# Editing a helical minibinder against a MoaD/ThiS family protein

The target was a MoaD/ThiS family protein from Actinomycetes, possibly a single domain of it.

Target sequence: MAHRAVDDQQNQTASESPRVTVRYWAAARAAAGVDEETIFGRNVAEVLTAAVRAHDGDLRFERVLRLSSILVGEAPVGTRELETVVVESGDVLEILPPFAGG

Starting binder, 93 residues: MSREEIIRFLIELLRAFLEVLDDNPDGDPPDIEDLLLAAFWNEAGDDGGADLAFIYSDDIAVMVVRLFAALREGKDPKKVAKSMIRKYKKELD

Structure prediction before any mutation:
Amino acid sequence: MAHRAVDDQQNQTASESPRVTVRYWAAARAAAGVDEETIFGRNVAEVLTAAVRAHDGDLRFERVLRLSSILVGEAPVGTRELETVVVESGDVLEILPPFAGG
Amino acid sequence: MSREEIIRFLIELLRAFLEVLDDNPDGDPPDIEDLLLAAFWNEAGDDGGADLAFIYSDDIAVMVVRLFAALREGKDPKKVAKSMIRKYKKELD
């Protein structure tokens, strides 16, 4: 019988980069059009840049990401420089956008 | 804002969350998330001309993610919120 799994992960181009799940809440979910997605990157900055690229450089999506609070698991990134926040495969980034009144 | 003021605010957010759940017993988790964020906006003091941005403190961000994750994981959201309220009340004493 054919192995369906052969095609699932065959073309992962970022084999050296951590595989991260990015989860979008509220307005970020609306801007992303999905609840979550898999993005590869070695730090938070790389993951966010790759996410914007996966959304065709959508300026609205990019702006929502830039305004959002970001957590790695339950650890807020806070005021750290995004390039210094290392991620590992299996990590989950939570994208929590600012509150919106309309 | 002092730690005590932050904790009292977090408890008020959790109580608003419980009210949203009571008012929407059949609501889907994504709809509840949207209603909850609107309720949190009201608790944070809508200034009427304020920016659409409300920067989460670390404590608020962690609490919100825990509540929203519990909703999407199918946990009992009322139990989760009540447990958090008990935990925060202990920190006040």
């Amino acid at each position: 019988m054919a192995h369906r799994a052969v095609d699932d992960q065959q073309n992962q181009t970022a084999s050296e980069s951590p595989r991260v799940t990015v989860r979008y809440w509220a307005a970020a979910r609306a801007a992303a059009g999905v609840d979550e997605e898999t993005i590869f990157g070695r730090n938070v900055a790389e993951v966010l840049t790759a996410a914007v690229r996966a959304h065709d450089g959508d300026l609205r999506f990019e702006r929502v990401l830039r305004l959002s609070s970001i957590l790695v698991g339950e650890a807020p990134v806070g005021t750290r420089e995004l390039e210094t926040v290392v991620v590992e495969s299996g990590d989950v980034l939570e994208i929590l956008p600012p509150f919106a009144g309309g | 804002m002092s730690r005590e003021e932050i904790i009292r605010f977090l408890i008020e957010l959790l109580r608003a969350f419980l009210e949203v759940l009571d008012d929407n017993p059949d609501g889907d988790p994504p709809d509840i998330e949207d209603l909850l964020l609107a309720a949190f906006w009201n608790e944070a003091g809508d200034d009427g001309g304020a920016d659409l941005a409300f920067i989460y403190s670390d404590d608020i961000a962690v609490m919100v993610v825990r509540l929203f994750a519990a909703l999407r994981e199918g946990k009992d959201p009322k139990k989760v919120a009540k447990s958090m309220i008990r935990k925060y009340k202990k920190e006040l004493d």

The site on the target covered a face of strands bearing Arg23, Trp25, Ser69, Leu71, Glu94 and Leu96, along with neighboring loops that included Glu74, Pro76 and the stretch from Pro97 to Ala100. All structures and binding outcomes here were computed predictions, not measurements. Each variant was made from, and compared with, the best design so far, called the parent sequence.

## Binder helices 3 and 4 over the strands

The edit Y56Q, in binder helix 3, lowered computed binding. Tyr56 had rested against the target's Ser69 and Leu96 and hydrogen-bonded to the backbone of Pro97. The variant could not be placed reliably on the target, so the loss of ring packing was only a plausible explanation.

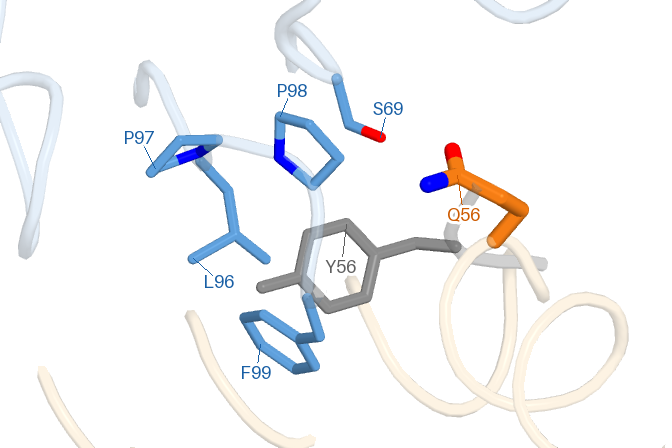
Y56Q, with the old side chain gray, the new one orange, and target residues including Ser69, Leu96 and Pro97 blue. Only one of the repeated predictions is pictured each time, with dashes for its possible hydrogen bonds; the text goes by what most predictions agree on, which may be fewer bonds.

With F68R, in helix 4, computed binding went down. Phe68 had lain against the target's Trp25 and Leu96. A charged group probably suited that nonpolar patch poorly, although the modelled complex was too uncertain to show where the arginine went.

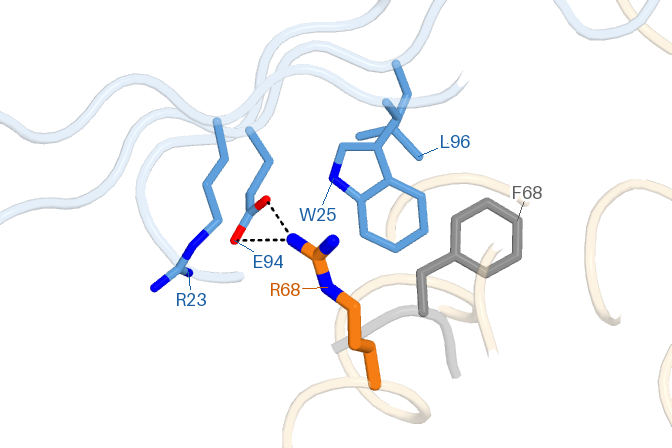
F68R beside target Arg23, Trp25, Glu94 and Leu96.

V65L, also in helix 4, raised computed binding and entered the parent sequence. Valine had touched the target's Leu71 and Glu94, whereas leucine touched Trp25 and Glu94. Reaching the broad indole ring with a longer nonpolar side chain may have supplied the gain. Elsewhere, binder Trp41 and Ile60 picked up target Ala100 and Phe99, respectively.

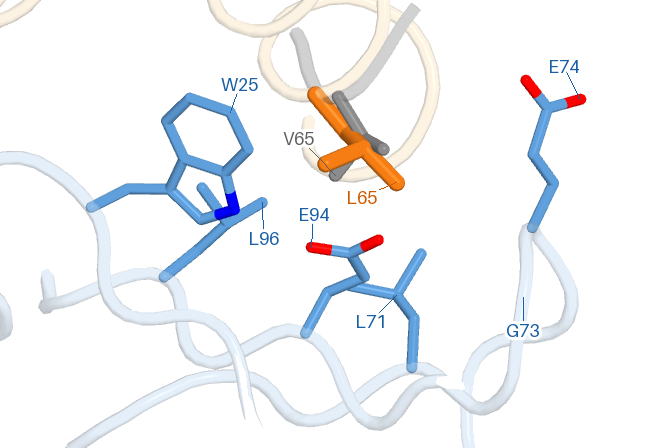
V65L among target Trp25, Leu71, Glu94 and Leu96.

## Binder helices 2 and 4 along Phe99 and Trp25 of the target

Computed binding fell with L37F+F40Y, both in helix 2. Leu37 had contacted the target's Pro97 and Phe99, and Phe37 traded Pro97 for Ala26. Position 40 stayed against Phe99, while binder Ala61 lost target Leu71. The added bulk may have disturbed the fit, but the two edits could not be judged separately.

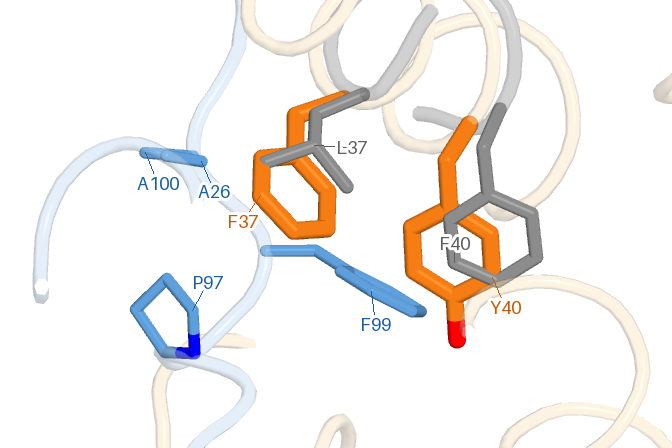
L37F+F40Y with target Ala26, Pro97 and Phe99.

The helix 4 pair L65F+R72G left computed binding about level and was not kept. Phe65 gave up the target's Trp25, retained Glu94 and reached Leu71 and Glu74. Glycine removed Arg72's contact with target Trp25 and its hydrogen bond to the Tyr24 backbone. Binder Glu33 regained Trp25 and formed a salt bridge with target Arg29, so gains may have offset losses.

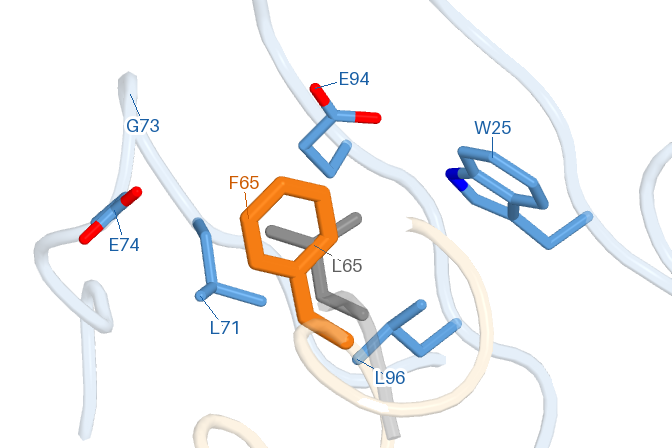
L65F near target Trp25, Leu71, Glu74 and Glu94.

With L37M+A69K, computed binding went up, and both edits were carried forward. The flexible Met37 kept leucine's contacts with target Pro97 and Phe99 and added Ala26. In helix 4, Ala69 had only grazed the target's Trp25; Lys69 lay along it and formed a salt bridge with Glu74, despite the nearby positive charge of Arg23. Either edit, or both, could have accounted for the rise.

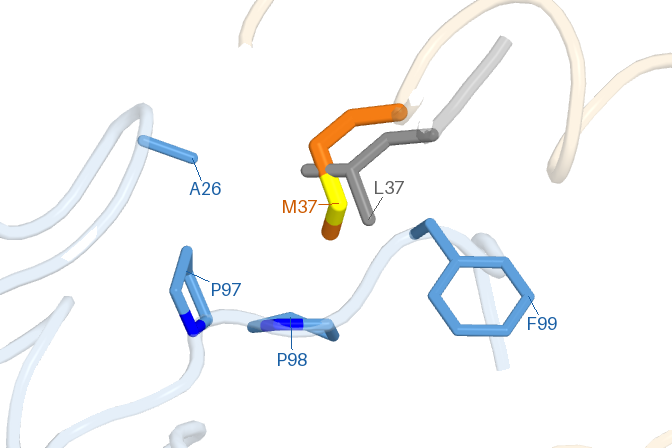
L37M beside target Ala26, Pro97 and Phe99.

## The target loops around Phe99 and Pro76

F40W+Y56I sent computed binding down. Trp40 remained on the target's Phe99 and added a hydrogen bond to its backbone. However, Ile56 made no lasting contact where tyrosine had covered Pro98 and Phe99. Losing the tyrosine was a likely cause, in line with Y56Q, though the tryptophan might also have contributed.

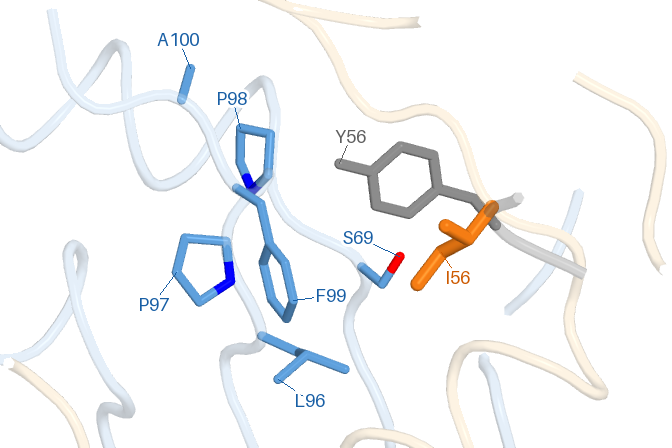
Y56I with target Ser69 and the stretch from Leu96 to Ala100.

After V64I, in helix 4, computed binding was essentially unchanged, and the parent sequence kept valine. Isoleucine preserved the contact with target Leu96 and extended to Phe99. There appeared to be room for another carbon, but filling it brought no clear benefit.

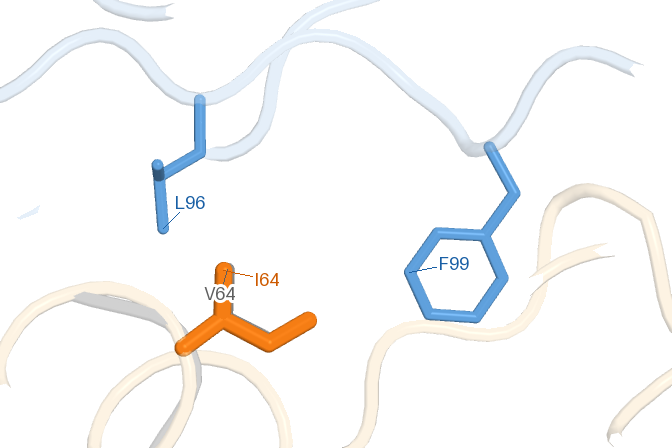
V64I next to target Leu96 and Phe99.

D58N, near the start of helix 4, made no real difference to computed binding and was set aside. Aspartate and the similarly shaped asparagine both leaned on the target's Pro76, suggesting that this contact did not need a negative charge.

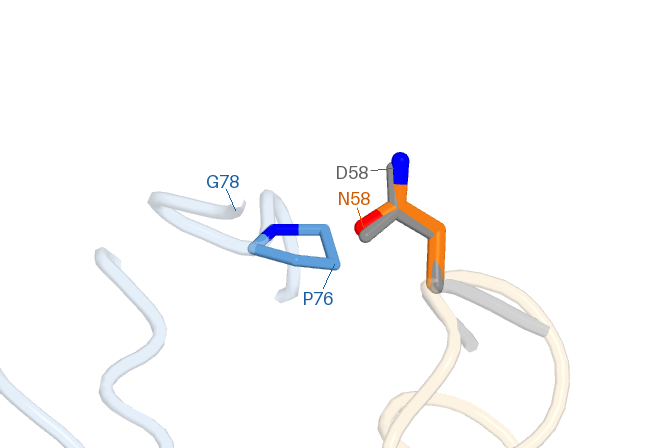
D58N beside target Pro76 and Gly78.

The variant F40Y+E73K lowered computed binding. Tyr40 met the target's Phe99 as phenylalanine had. In helix 4, Glu73 had only brushed target Arg23, and Lys73 found no stable partner. The contacts did not explain the decline, although a hydroxyl in a nonpolar spot or a reversed charge near Arg23 could have been costly.

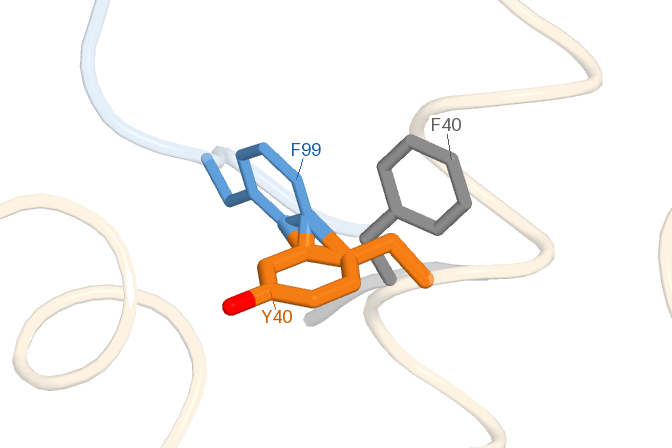
F40Y against target Phe99.

## The Trp25 patch and the Pro98 edge of the target

Computed binding rose with F68L, which joined the parent sequence. Leu68 kept the target's Trp25 but no longer reached Leu96. Meanwhile, binder Glu33 gained Trp25, Tyr56 gained Leu96, and Val64 gained Phe99. A smaller side chain may have let these residues settle closer while, unlike the earlier arginine, keeping the patch nonpolar.

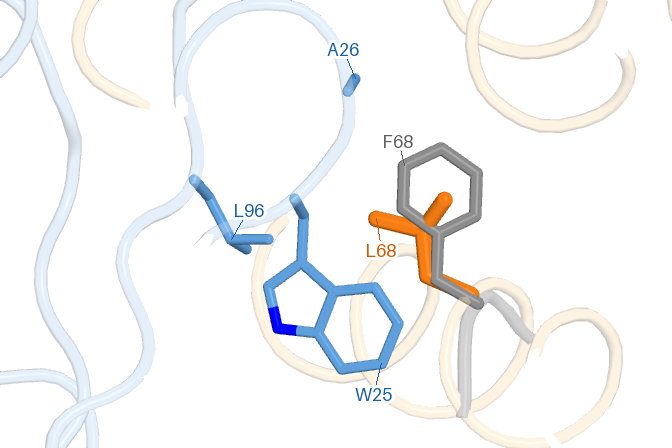
F68L with target Trp25, Ala26 and Leu96.

A53I+P77R, in helices 3 and 5, drove computed binding far down. Neither original residue had held a consistent target contact in the parent sequence, nor did Arg77. Ile53 reached the target's Pro98, but the binder shifted, and its Met37 and Trp41 came off Phe99. Bulk at position 53 may have displaced the binder, or removing the proline may have altered its fold.

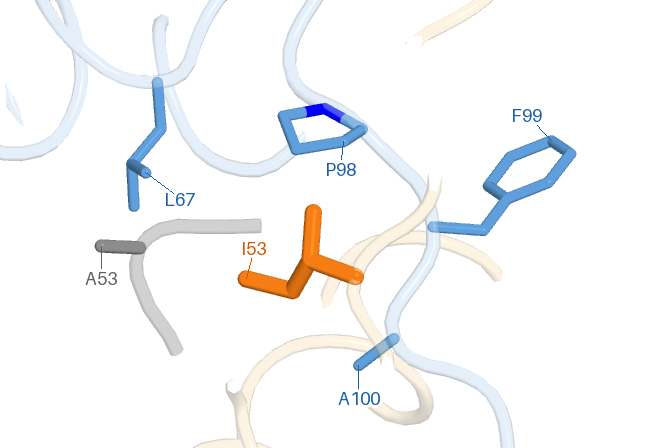
A53I near target Leu67, Pro98 and Phe99, with the old binder overlaid on the new pose.

With Y56R+I60V, computed binding dropped steeply. Tyr56 had spanned the target's Ser69 and Leu96 through Phe99, with a hydrogen bond to the Pro97 backbone, and arginine maintained none of this. In helix 4, shortening Ile60 removed only a glancing touch on Phe99. The missing aromatic ring therefore seemed the likelier cause.

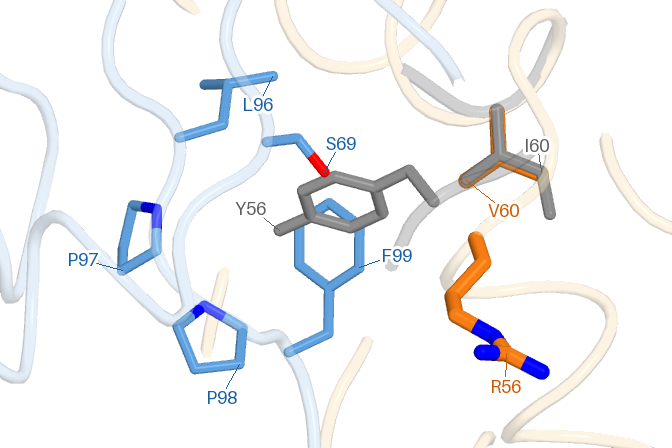
Y56R+I60V with target Ser69 and Leu96 through Phe99.

## The polar rim and binder helix 2

A large fall in computed binding followed D58E+R72M. Glu58 kept the target's Pro76 and added Gly78. Met72 stayed on Trp25 but lacked arginine's contact with target Asp35 and its hydrogen bond to the Tyr24 backbone. Binder Tyr56 also lost its hold on Ser69, Leu96 and the Pro97 backbone. Arg72's polar contacts may have mattered, but its earlier removal alongside L65F had been tolerated, so any such need depended on context.

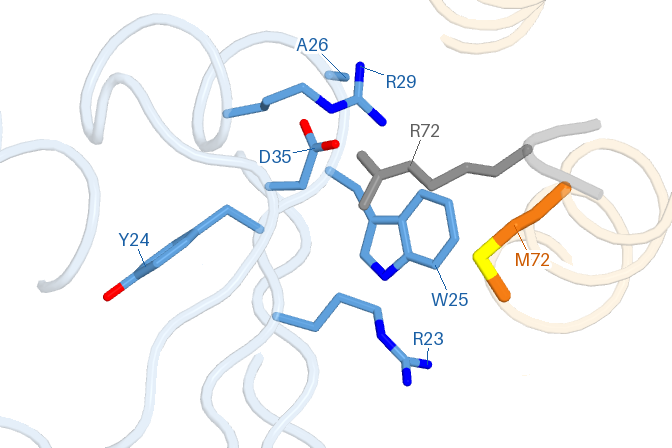
R72M among target Tyr24, Trp25, Arg29 and Asp35.

D34L+F40Y, in helix 2, took computed binding sharply down. Asp34 had skimmed the target's Ala26 and Ala27, while Leu34 only skimmed Phe99. Position 40 lost its persistent contact with Phe99, as did binder Ala44 and Tyr56, suggesting a general loosening around that ring. Every variant containing F40Y had fared worse, though always with a second edit present.

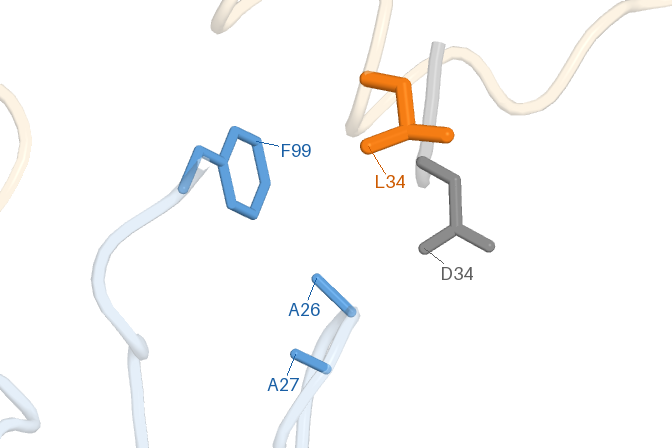
D34L near target Ala26, Ala27 and Phe99.

For F40L+K69Y, computed binding went down by a wide margin. Leu40 still touched the target's Phe99. Tyr69 kept Trp25 and replaced lysine's salt bridge to Glu74 with hydrogen bonds to target Arg23 and Glu94. Those bonds apparently could not offset the other changes, which included binder Tyr56 losing its packing against Pro97 and Val64 leaving Phe99.

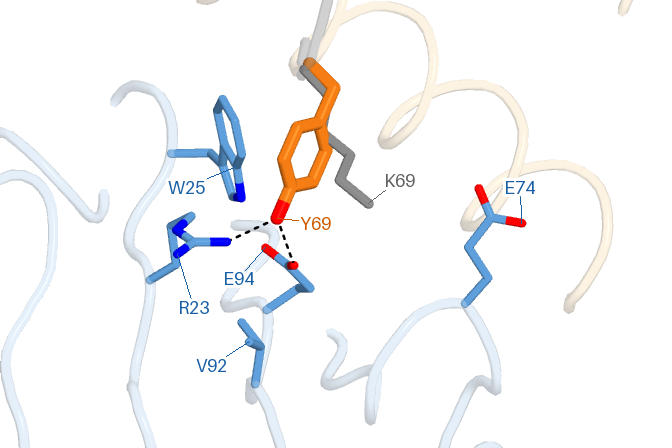
K69Y with target Arg23, Trp25, Glu74 and Glu94.

E33R+D34P, in helix 2, cut computed binding heavily. Glu33 had rested on the target's Trp25 and Ala26 and hydrogen-bonded to the Ala26 backbone, while Asp34 had made only light contact. Neither replacement engaged the target. The binder moved, its Met37 leaving Pro97 and its Trp41 leaving Phe99. Charge reversal and a helix-distorting proline were both plausible causes.

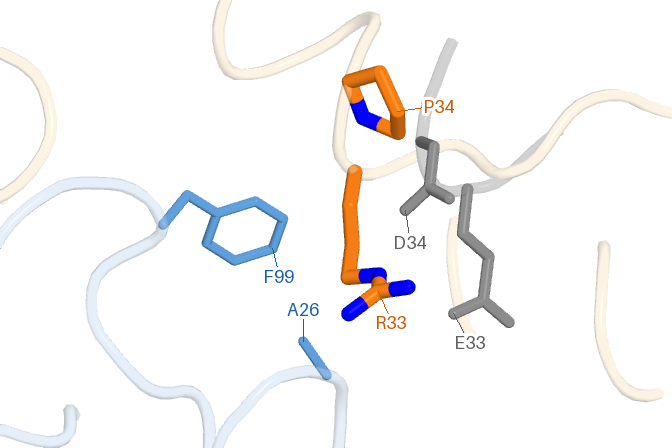
E33R+D34P with target Ala26 and Phe99, the old binder superimposed on the new pose.

## Binder side chains around the target's Phe99 and Ser69

The single edit F40A brought computed binding down. Alanine still touched the target's Phe99, but binder Ala44 lost that ring, Tyr56 lost packing against Pro97, and Leu65 lost Glu74. The larger phenylalanine probably covered Phe99 better and supported the surrounding fit.

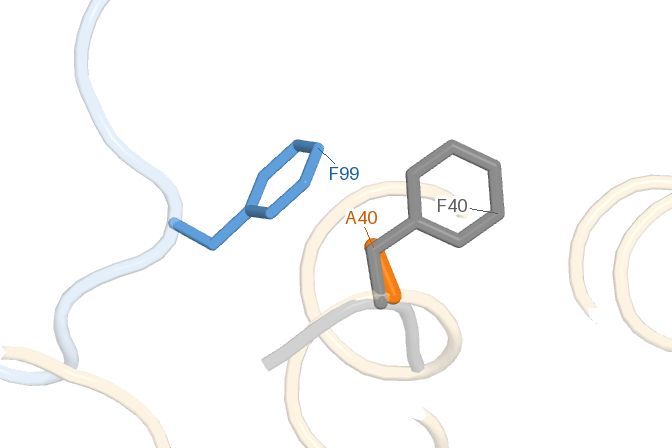
F40A beside target Phe99.

With L52K+A61L, computed binding went up, and the pair was adopted. In helix 3, Leu52 had scarcely reached the target's Pro98, and Lys52 made no regular contact. In helix 4, Ala61 had touched target Leu71, whereas Leu61 bridged Ser69 and Phe99. Binder Ile55 also met Phe99, and Asp34 and Tyr56 gained hydrogen bonds to the target backbone at Ala27 and Phe99, respectively, although Tyr56 left Ser69. Leucine may have filled spare space, but its effect was not separated from the lysine's.

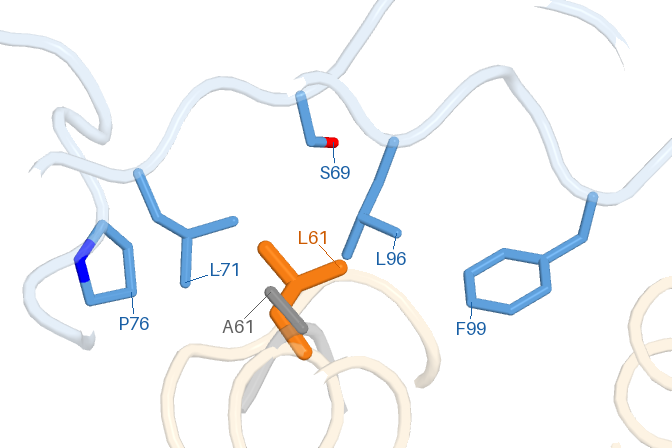
A61L among target Ser69, Leu71 and Phe99.

## The whole interface

The best design carried L37M+L52K+A61L+V65L+F68L+A69K. Its computed binding was far above that of the starting binder, and its interface was predicted with confidence.

Final binder sequence: MSREEIIRFLIELLRAFLEVLDDNPDGDPPDIEDLLMAAFWNEAGDDGGADKAFIYSDDILVMVLRLLKALREGKDPKKVAKSMIRKYKKELD

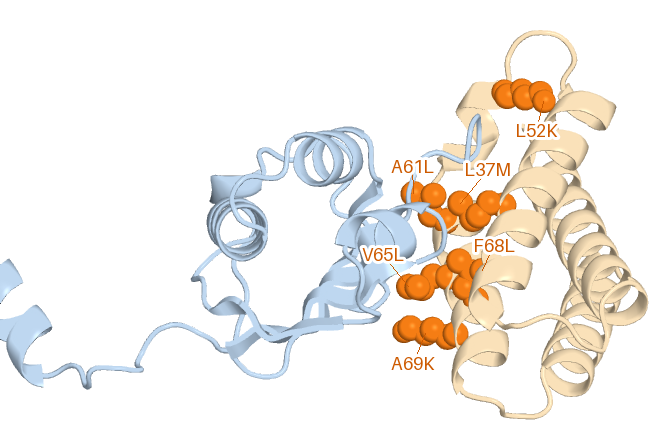
The final complex, with the target pale blue, the binder pale orange, and side chains that differ from the start as orange spheres.

The predictions favored a binder that enclosed two aromatic side chains of the target, Phe99 and Trp25. Around Phe99, they favored aromatic rings at binder positions 40 and 56, specifically phenylalanine and tyrosine, the latter also bonding to the loop backbone. Met37, Trp41, Ile55, Leu61 and Val64 completed that nonpolar cover. Against Trp25, single edits supported leucine over valine at position 65 and over phenylalanine at 68, pointing to medium-sized nonpolar side chains.

At the rim, the favored design used the acidic Glu33 and Asp34 for hydrogen bonds to the target backbone. Long basic side chains on helix 4 met the target's acidic residues: Arg66 with Glu74, Lys69 with Glu94 in the final model, and Arg72 with Asp35. Conservative edits at positions 58 and 64 made little difference on their own.

The predictions disfavored glutamine at binder position 56, arginine at 68 and alanine at 40. On the less direct evidence of paired edits, they also argued against the other replacements tried at 40 and 56, bulk at 53, and a charge reversal with proline at 33 and 34. New contacts did not ensure higher computed binding, especially when existing packing on the target's Pro97 to Phe99 loop was lost.